The target is an ASCH domain-containing protein from Rhodospirillales.

Target sequence: MARTEDILISVHPRHVDSMLSGRKTVELRRRPLKLSAGCRVWIYCTLPRGSVEAIGVVAEVVAAAPSVIWRDYGEQCGITKAEFDAYYEGAGTAYVVVFSLVTKLPSTFALGEIRRHLASFQPPQFFKRLLADGPELNLFNSALPLPVAA

Starting minibinder sequence: MRIDAKDYSNPDELLDEVLREAGIDPEELGYDEYTYEQAAEIVRRVLREYGFSEEMIELVLKELKKDYQSI

Backbone model:
Amino acid sequence: MARTEDILISVHPRHVDSMLSGRKTVELRRRPLKLSAGCRVWIYCTLPRGSVEAIGVVAEVVAAAPSVIWRDYGEQCGITKAEFDAYYEGAGTAYVVVFSLVTKLPSTFALGEIRRHLASFQPPQFFKRLLADGPELNLFNSALPLPVAA
Amino acid sequence: MRIDAKDYSNPDELLDEVLREAGIDPEELGYDEYTYEQAAEIVRRVLREYGFSEEMIELVLKELKKDYQSI
């Protein structure tokens, strides 16, 4: 049985702000990533903010030469060309996670609040898989409206 | 692996080769199964075993760090 795991990602406040404003709709990578279209991605904004603030949905993952990625996604990267070029210096291929939507959560979870529920919680260095029906995912889902039946 | 320590154009390619040698799936980098510290220790050990200079090792580790940073 295939399982689509929700993912928790740690993102610098500058980039979270760009995501929430709609200026950034992609996450850039230098390596392929096991991440499927339709995957829900919870966004932890790193210190000093230290909170889970948003949720996104992966639309696709794209691989192409960096120049092609800049041409096609440069306005969605939330960084300057100079920053993009520095990141991909020496790389022949860029891998891009494209989000179809990134939405600010109605209720956010500061790190201290998360730890009151889950004392051992640690935000990931970058990506963490969230177990289906696990305590982390159950906590974060409580910030979403109840699903509409069928 | 024929990348000289002075050839800064290839640390990323060397990293790919080291990951394959170590049996680290590159698609798992950035996930908590291989924290930066854990991956870096493995990469450093492999490169030292193959006789690479500390200068080249640090350049490769700089490339590895990029796999753990959102951008």

All structures and binding changes here are computed predictions, not laboratory observations.

## Step 1: Y36K

The binder's Tyr36, in helix 2, makes a backbone hydrogen bond to target Gln125. What does Y36K do?

Prediction: Computed binding goes down. Lys36 keeps that bond, but contacts shift elsewhere, and binder Leu29 loses its backbone bond to target Arg29. The side chain may matter indirectly.

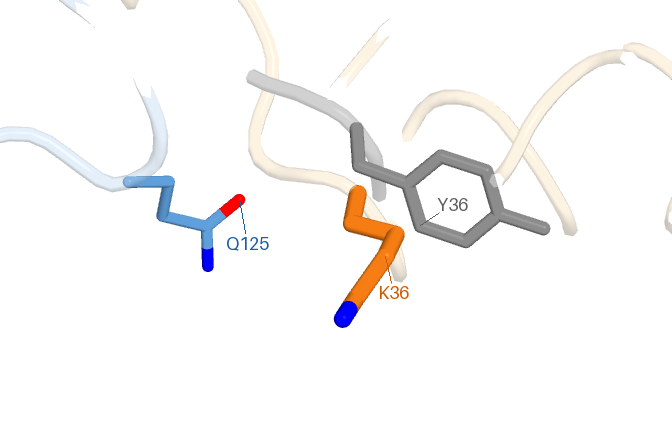
Y36K beside target Gln125, with the old side chain gray, the new one orange and the target blue. Dashes in these pictures mark polar contacts in a single prediction; the text follows the consensus of the predictions, so the two can differ.

## Step 2: G30P

Gly30, in a binder loop, pairs backbone to backbone with target Phe127. How does G30P fare?

Prediction: The swap is predicted to destabilize the complex. Pro30 makes no lasting target contact. Proline lacks an amide hydrogen and restricts the backbone, either of which could break the pairing.

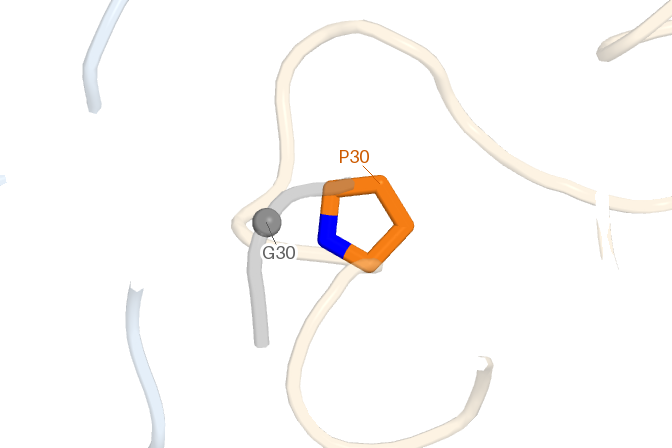
G30P, with the old binder laid onto the new pose and no target residue near enough to draw.

## Step 3: D25T

Asp25, in the same binder loop, has no stable partner on the target. Does D25T matter?

Prediction: Computed binding is about level, and the starting design remains the baseline. Thr25 finds no partner either, which may explain the tolerance.

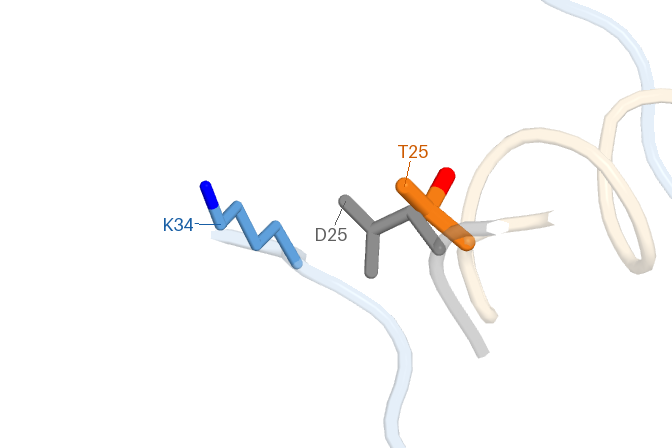
D25T near target Lys34.

## Step 4: E63Y

Glu63, in binder helix 3, forms a salt bridge with target Arg30. What follows from E63Y?

Prediction: It matches the baseline in silico and is not kept. Tyr63 rests against Arg30, perhaps making up for the lost charge pair.

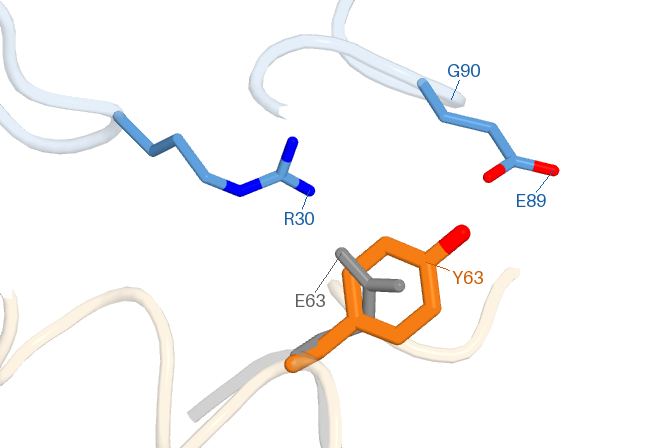
E63Y with target Arg30, Glu89 and Gly90.

## Step 5: Y36L

What if Y36L puts an aliphatic side chain where the binder's backbone bonds to target Gln125?

Prediction: Computed binding hardly moves, and Tyr36 stays. Leu36 preserves the bond and disturbs no other contact, so the ring seems dispensable in this baseline.

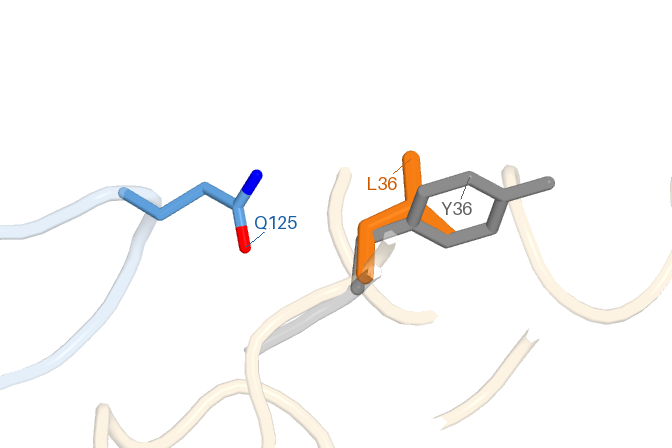
Y36L beside target Gln125.

## Step 6: E63M

How does E63M, which replaces the binder's salt-bridge partner for target Arg30 with a flexible, neutral chain, compare?

Prediction: The design is predicted to bind more tightly and becomes the baseline. Met63 only grazes target Arg30 and Glu89, while binder Pro26 now meets target Arg31. Removing an acid near Glu89 might help, but tyrosine does that without a gain, so the cause is uncertain.

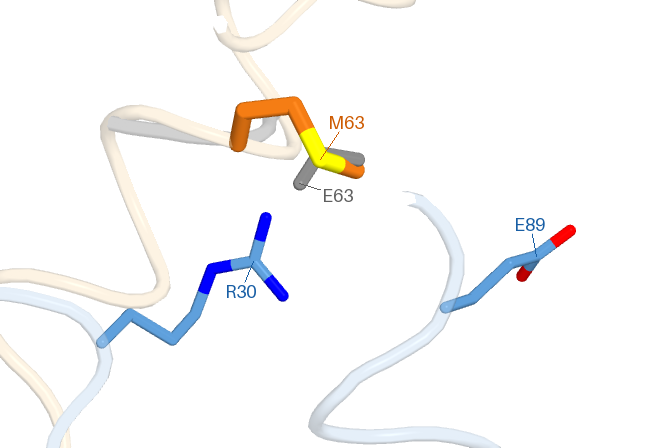
E63M with target Arg30 and Glu89.

## Step 7: S70L

Ser70, in the binder's tail, hydrogen-bonds to target Glu27 and touches Phe126. What comes of S70L?

Prediction: It underperforms in silico. Leu70 reaches target Ser10, His12 and Phe126, but the hydrogen bond is gone. This partly polar site probably suits a small hydroxyl better than hydrophobic bulk.

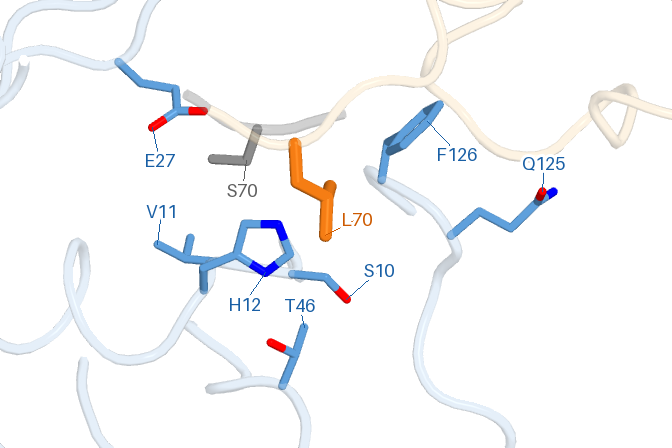
S70L among target Ser10, His12, Glu27 and Phe126.

## Step 8: Y36A

Binder Tyr36 bonds to target Gln125 through its backbone. What happens when Y36A trims the side chain to a methyl?

Prediction: Computed binding goes down. Ala36 retains the bond, but binder Thr35 and Glu37 both let go of Gln125. A larger side chain may help position these neighbors.

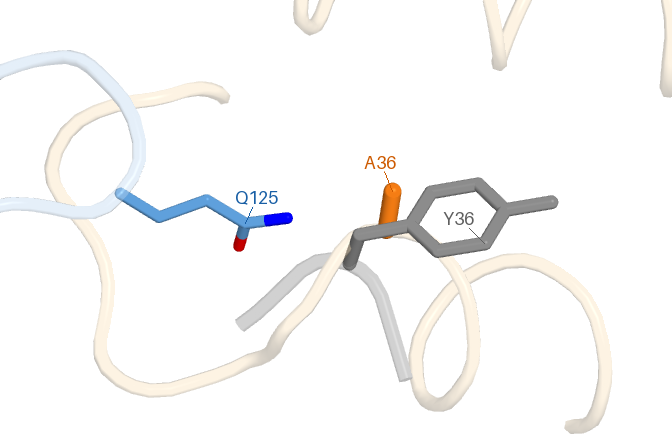
Y36A beside target Gln125.

## Step 9: Y36L with Met63

With Met63 in the binder, how does Y36L behave at the same contact with target Gln125?

Prediction: This time the design is predicted to bind more weakly. The backbone bond survives, but binder Thr35 and Glu37 lose Gln125, as with alanine. Tolerance for leucine apparently depends on the rest of the sequence.

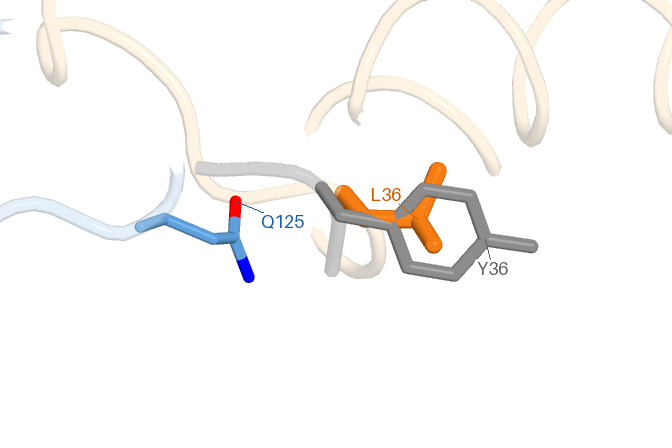
Y36L and target Gln125.

## Step 10: D12Y

Asp12, in binder helix 1, makes a salt bridge to target Arg30. What is the effect of D12Y?

Prediction: The variant underperforms the baseline in silico. Tyr12 bonds to the backbone of target Arg30 and lies against Arg30, Arg31, Gly90 and Ala91. Beside two arginines, a negative charge seems worth more than broader contact.

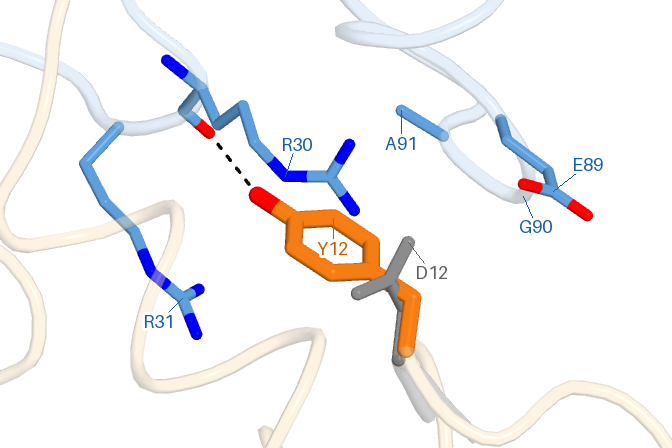
D12Y with target Arg30, Arg31, Gly90 and Ala91.

## Step 11: E27N

The binder's loop residue Glu27 lies against target Pro32 and Lys34. Where does E27N lead?

Prediction: Computed binding goes down. Asn27 touches only Pro32, and binder Asp25 loses the salt bridge it makes with Lys34 in this baseline. A shorter, neutral side chain probably holds that lysine less well.

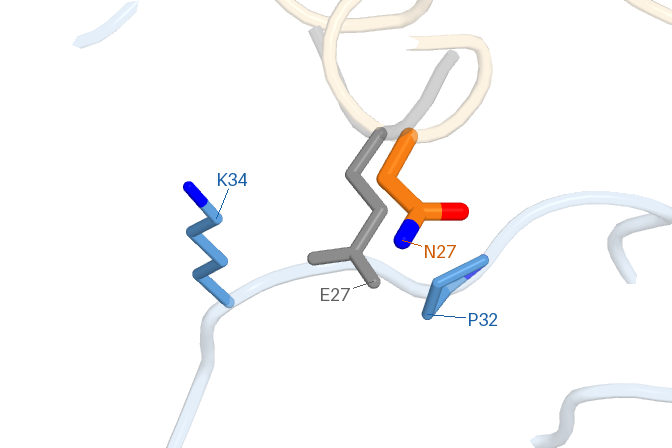
E27N with target Pro32 and Lys34.

## Step 12: K66S

Lys66, in binder helix 3, contacts target Tyr87 and the like-charged Arg30, and bonds to the backbones of Ala86 and Tyr87. How does K66S fare?

Prediction: It is predicted to destabilize the complex. Ser66 hydrogen-bonds to Arg30 and still touches Tyr87, but both backbone bonds vanish, as does binder Gly30's pairing with target Phe127. Lysine's reach appears to outweigh the repulsion.

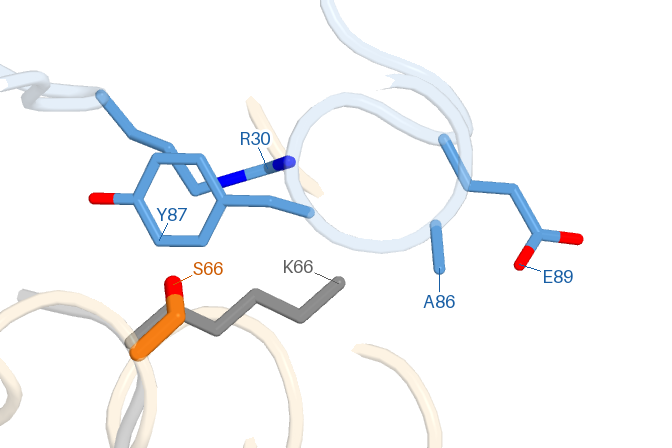
K66S among target Arg30, Ala86, Tyr87 and Glu89.

## Step 13: Y31E and Y36F

In the binder, loop residue Tyr31 leans on target Phe127 and Arg129, while Tyr36 bonds to target Gln125. What do Y31E and Y36F do together?

Prediction: The design is predicted to bind more weakly. Glu31 still touches Phe127 and forms a salt bridge with Arg129, while binder Glu28 loses its own. Phe36 keeps the backbone bond. Losing the ring at 31 may be the cost, though this step cannot separate the swaps.

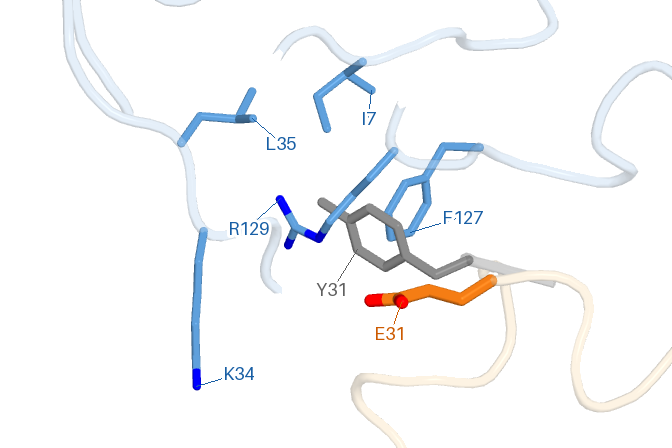
Y31E with target Ile7, Phe127 and Arg129.

## Step 14: L15H

Leu15, in binder helix 1, only brushes target Arg31. What does L15H change?

Prediction: Computed binding goes down sharply. His15 hydrogen-bonds to Arg31, and binder Pro26 loses contact with that arginine. These changes hardly explain so large a drop; leucine may support the binder's own fold.

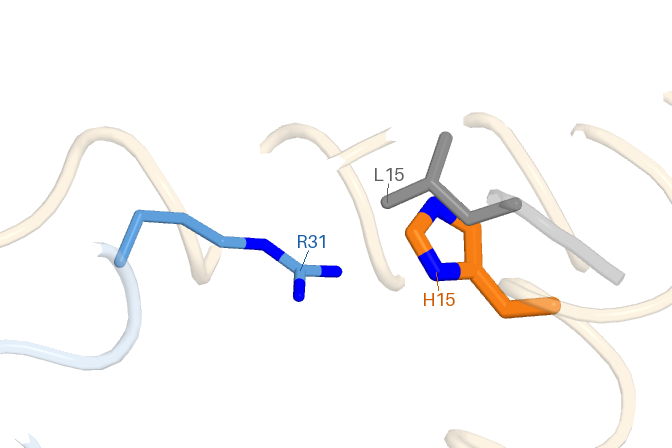
L15H beside target Arg31.

## Step 15: D25K and Y31F

Binder Asp25 pairs with target Lys34, and binder Tyr31 rests on target Phe127 and Arg129. How do D25K and Y31F fare together?

Prediction: The pair outperforms in silico, and both swaps join the baseline. Lys25 has no lasting partner, while Phe31 keeps the old contacts and adds target Leu33. Binder Glu33 gains a salt bridge to Arg129. A more hydrophobic ring may suit this patch, but neither swap can be credited alone.

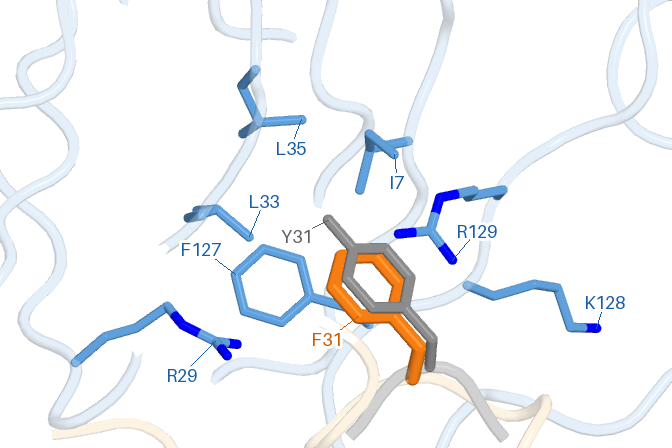
Y31F with target Leu33, Phe127 and Arg129.

## Step 16: D16L

Asp16, in binder helix 1, forms a salt bridge with target Arg31. What results from D16L?

Prediction: The swap is predicted to stabilize the complex and is carried forward. Leu16 and binder Pro26 both settle against Arg31, and binder Glu27 gains a backbone bond to target Arg29. Arginine offers a hydrocarbon stem as well as a charge, and leucine may exploit it.

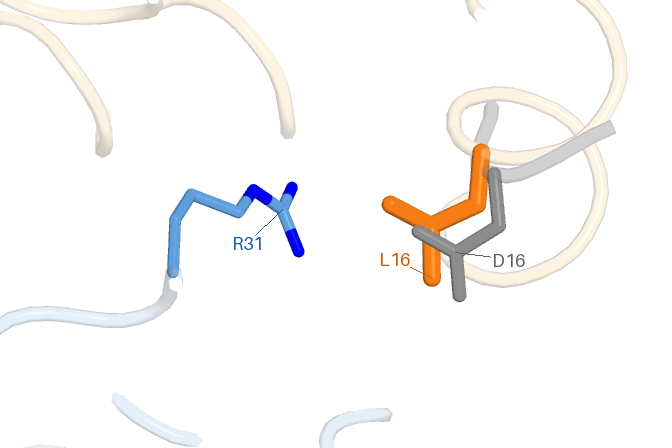
D16L beside target Arg31.

## Step 17: Y36F

Y36F removes only the hydroxyl from binder Tyr36, whose backbone bonds to target Gln125. Does it make a difference alone?

Prediction: Computed binding is essentially unchanged, and the baseline stands. Phe36 keeps the bond, and the hydroxyl appears to add little.

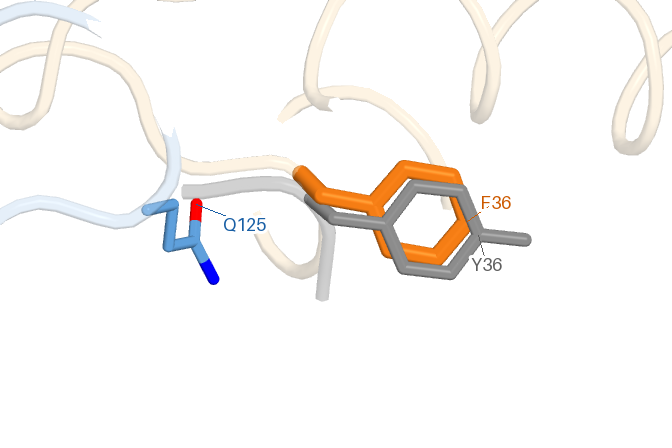
Y36F beside target Gln125.

## What the target wants

The best design carries D16L, D25K, Y31F and E63M. It is predicted to bind far more tightly than the start, with a confidently modelled interface.

Final sequence: MRIDAKDYSNPDELLLEVLREAGIKPEELGFDEYTYEQAAEIVRRVLREYGFSEEMIELVLKMLKKDYQSI

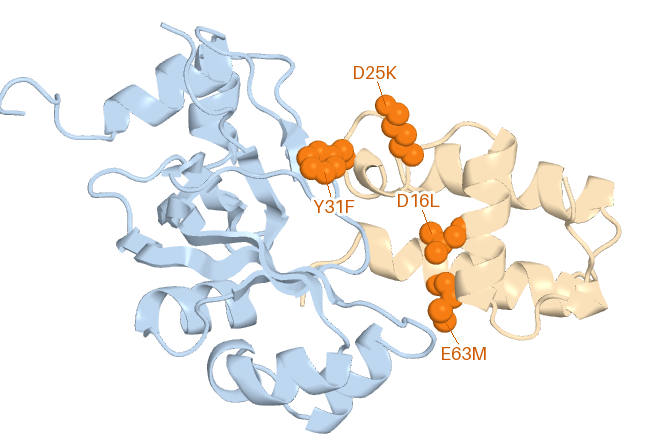
The final complex, with the target pale blue, the binder pale orange and the changed side chains as orange spheres.

The predictions favor a binder loop that pairs with the backbone of target Phe127 through Gly30 and Asp32, with an aromatic ring between them against target Leu33, Phe127 and Arg129. Around target Arg30 and Arg31, they favor a mixed binder surface: acidic Asp12, hydrophobic Leu15, Leu16 and Met63, and a long Lys66 reaching the target backbone. They also prefer glutamate at binder position 27, serine at 70, and tyrosine or phenylalanine at 36. Binder Asp67 pairs with target Arg31, and binder Ile71 nestles against target Leu28, Ile79 and Tyr87, though neither is tested.

The predictions argue against proline at binder position 30, histidine at 15, leucine at 70, tyrosine at 12, and shorter side chains at 27 and 66. In these models, an added contact is no guarantee of tighter binding, and each salt bridge has to be judged in its own setting.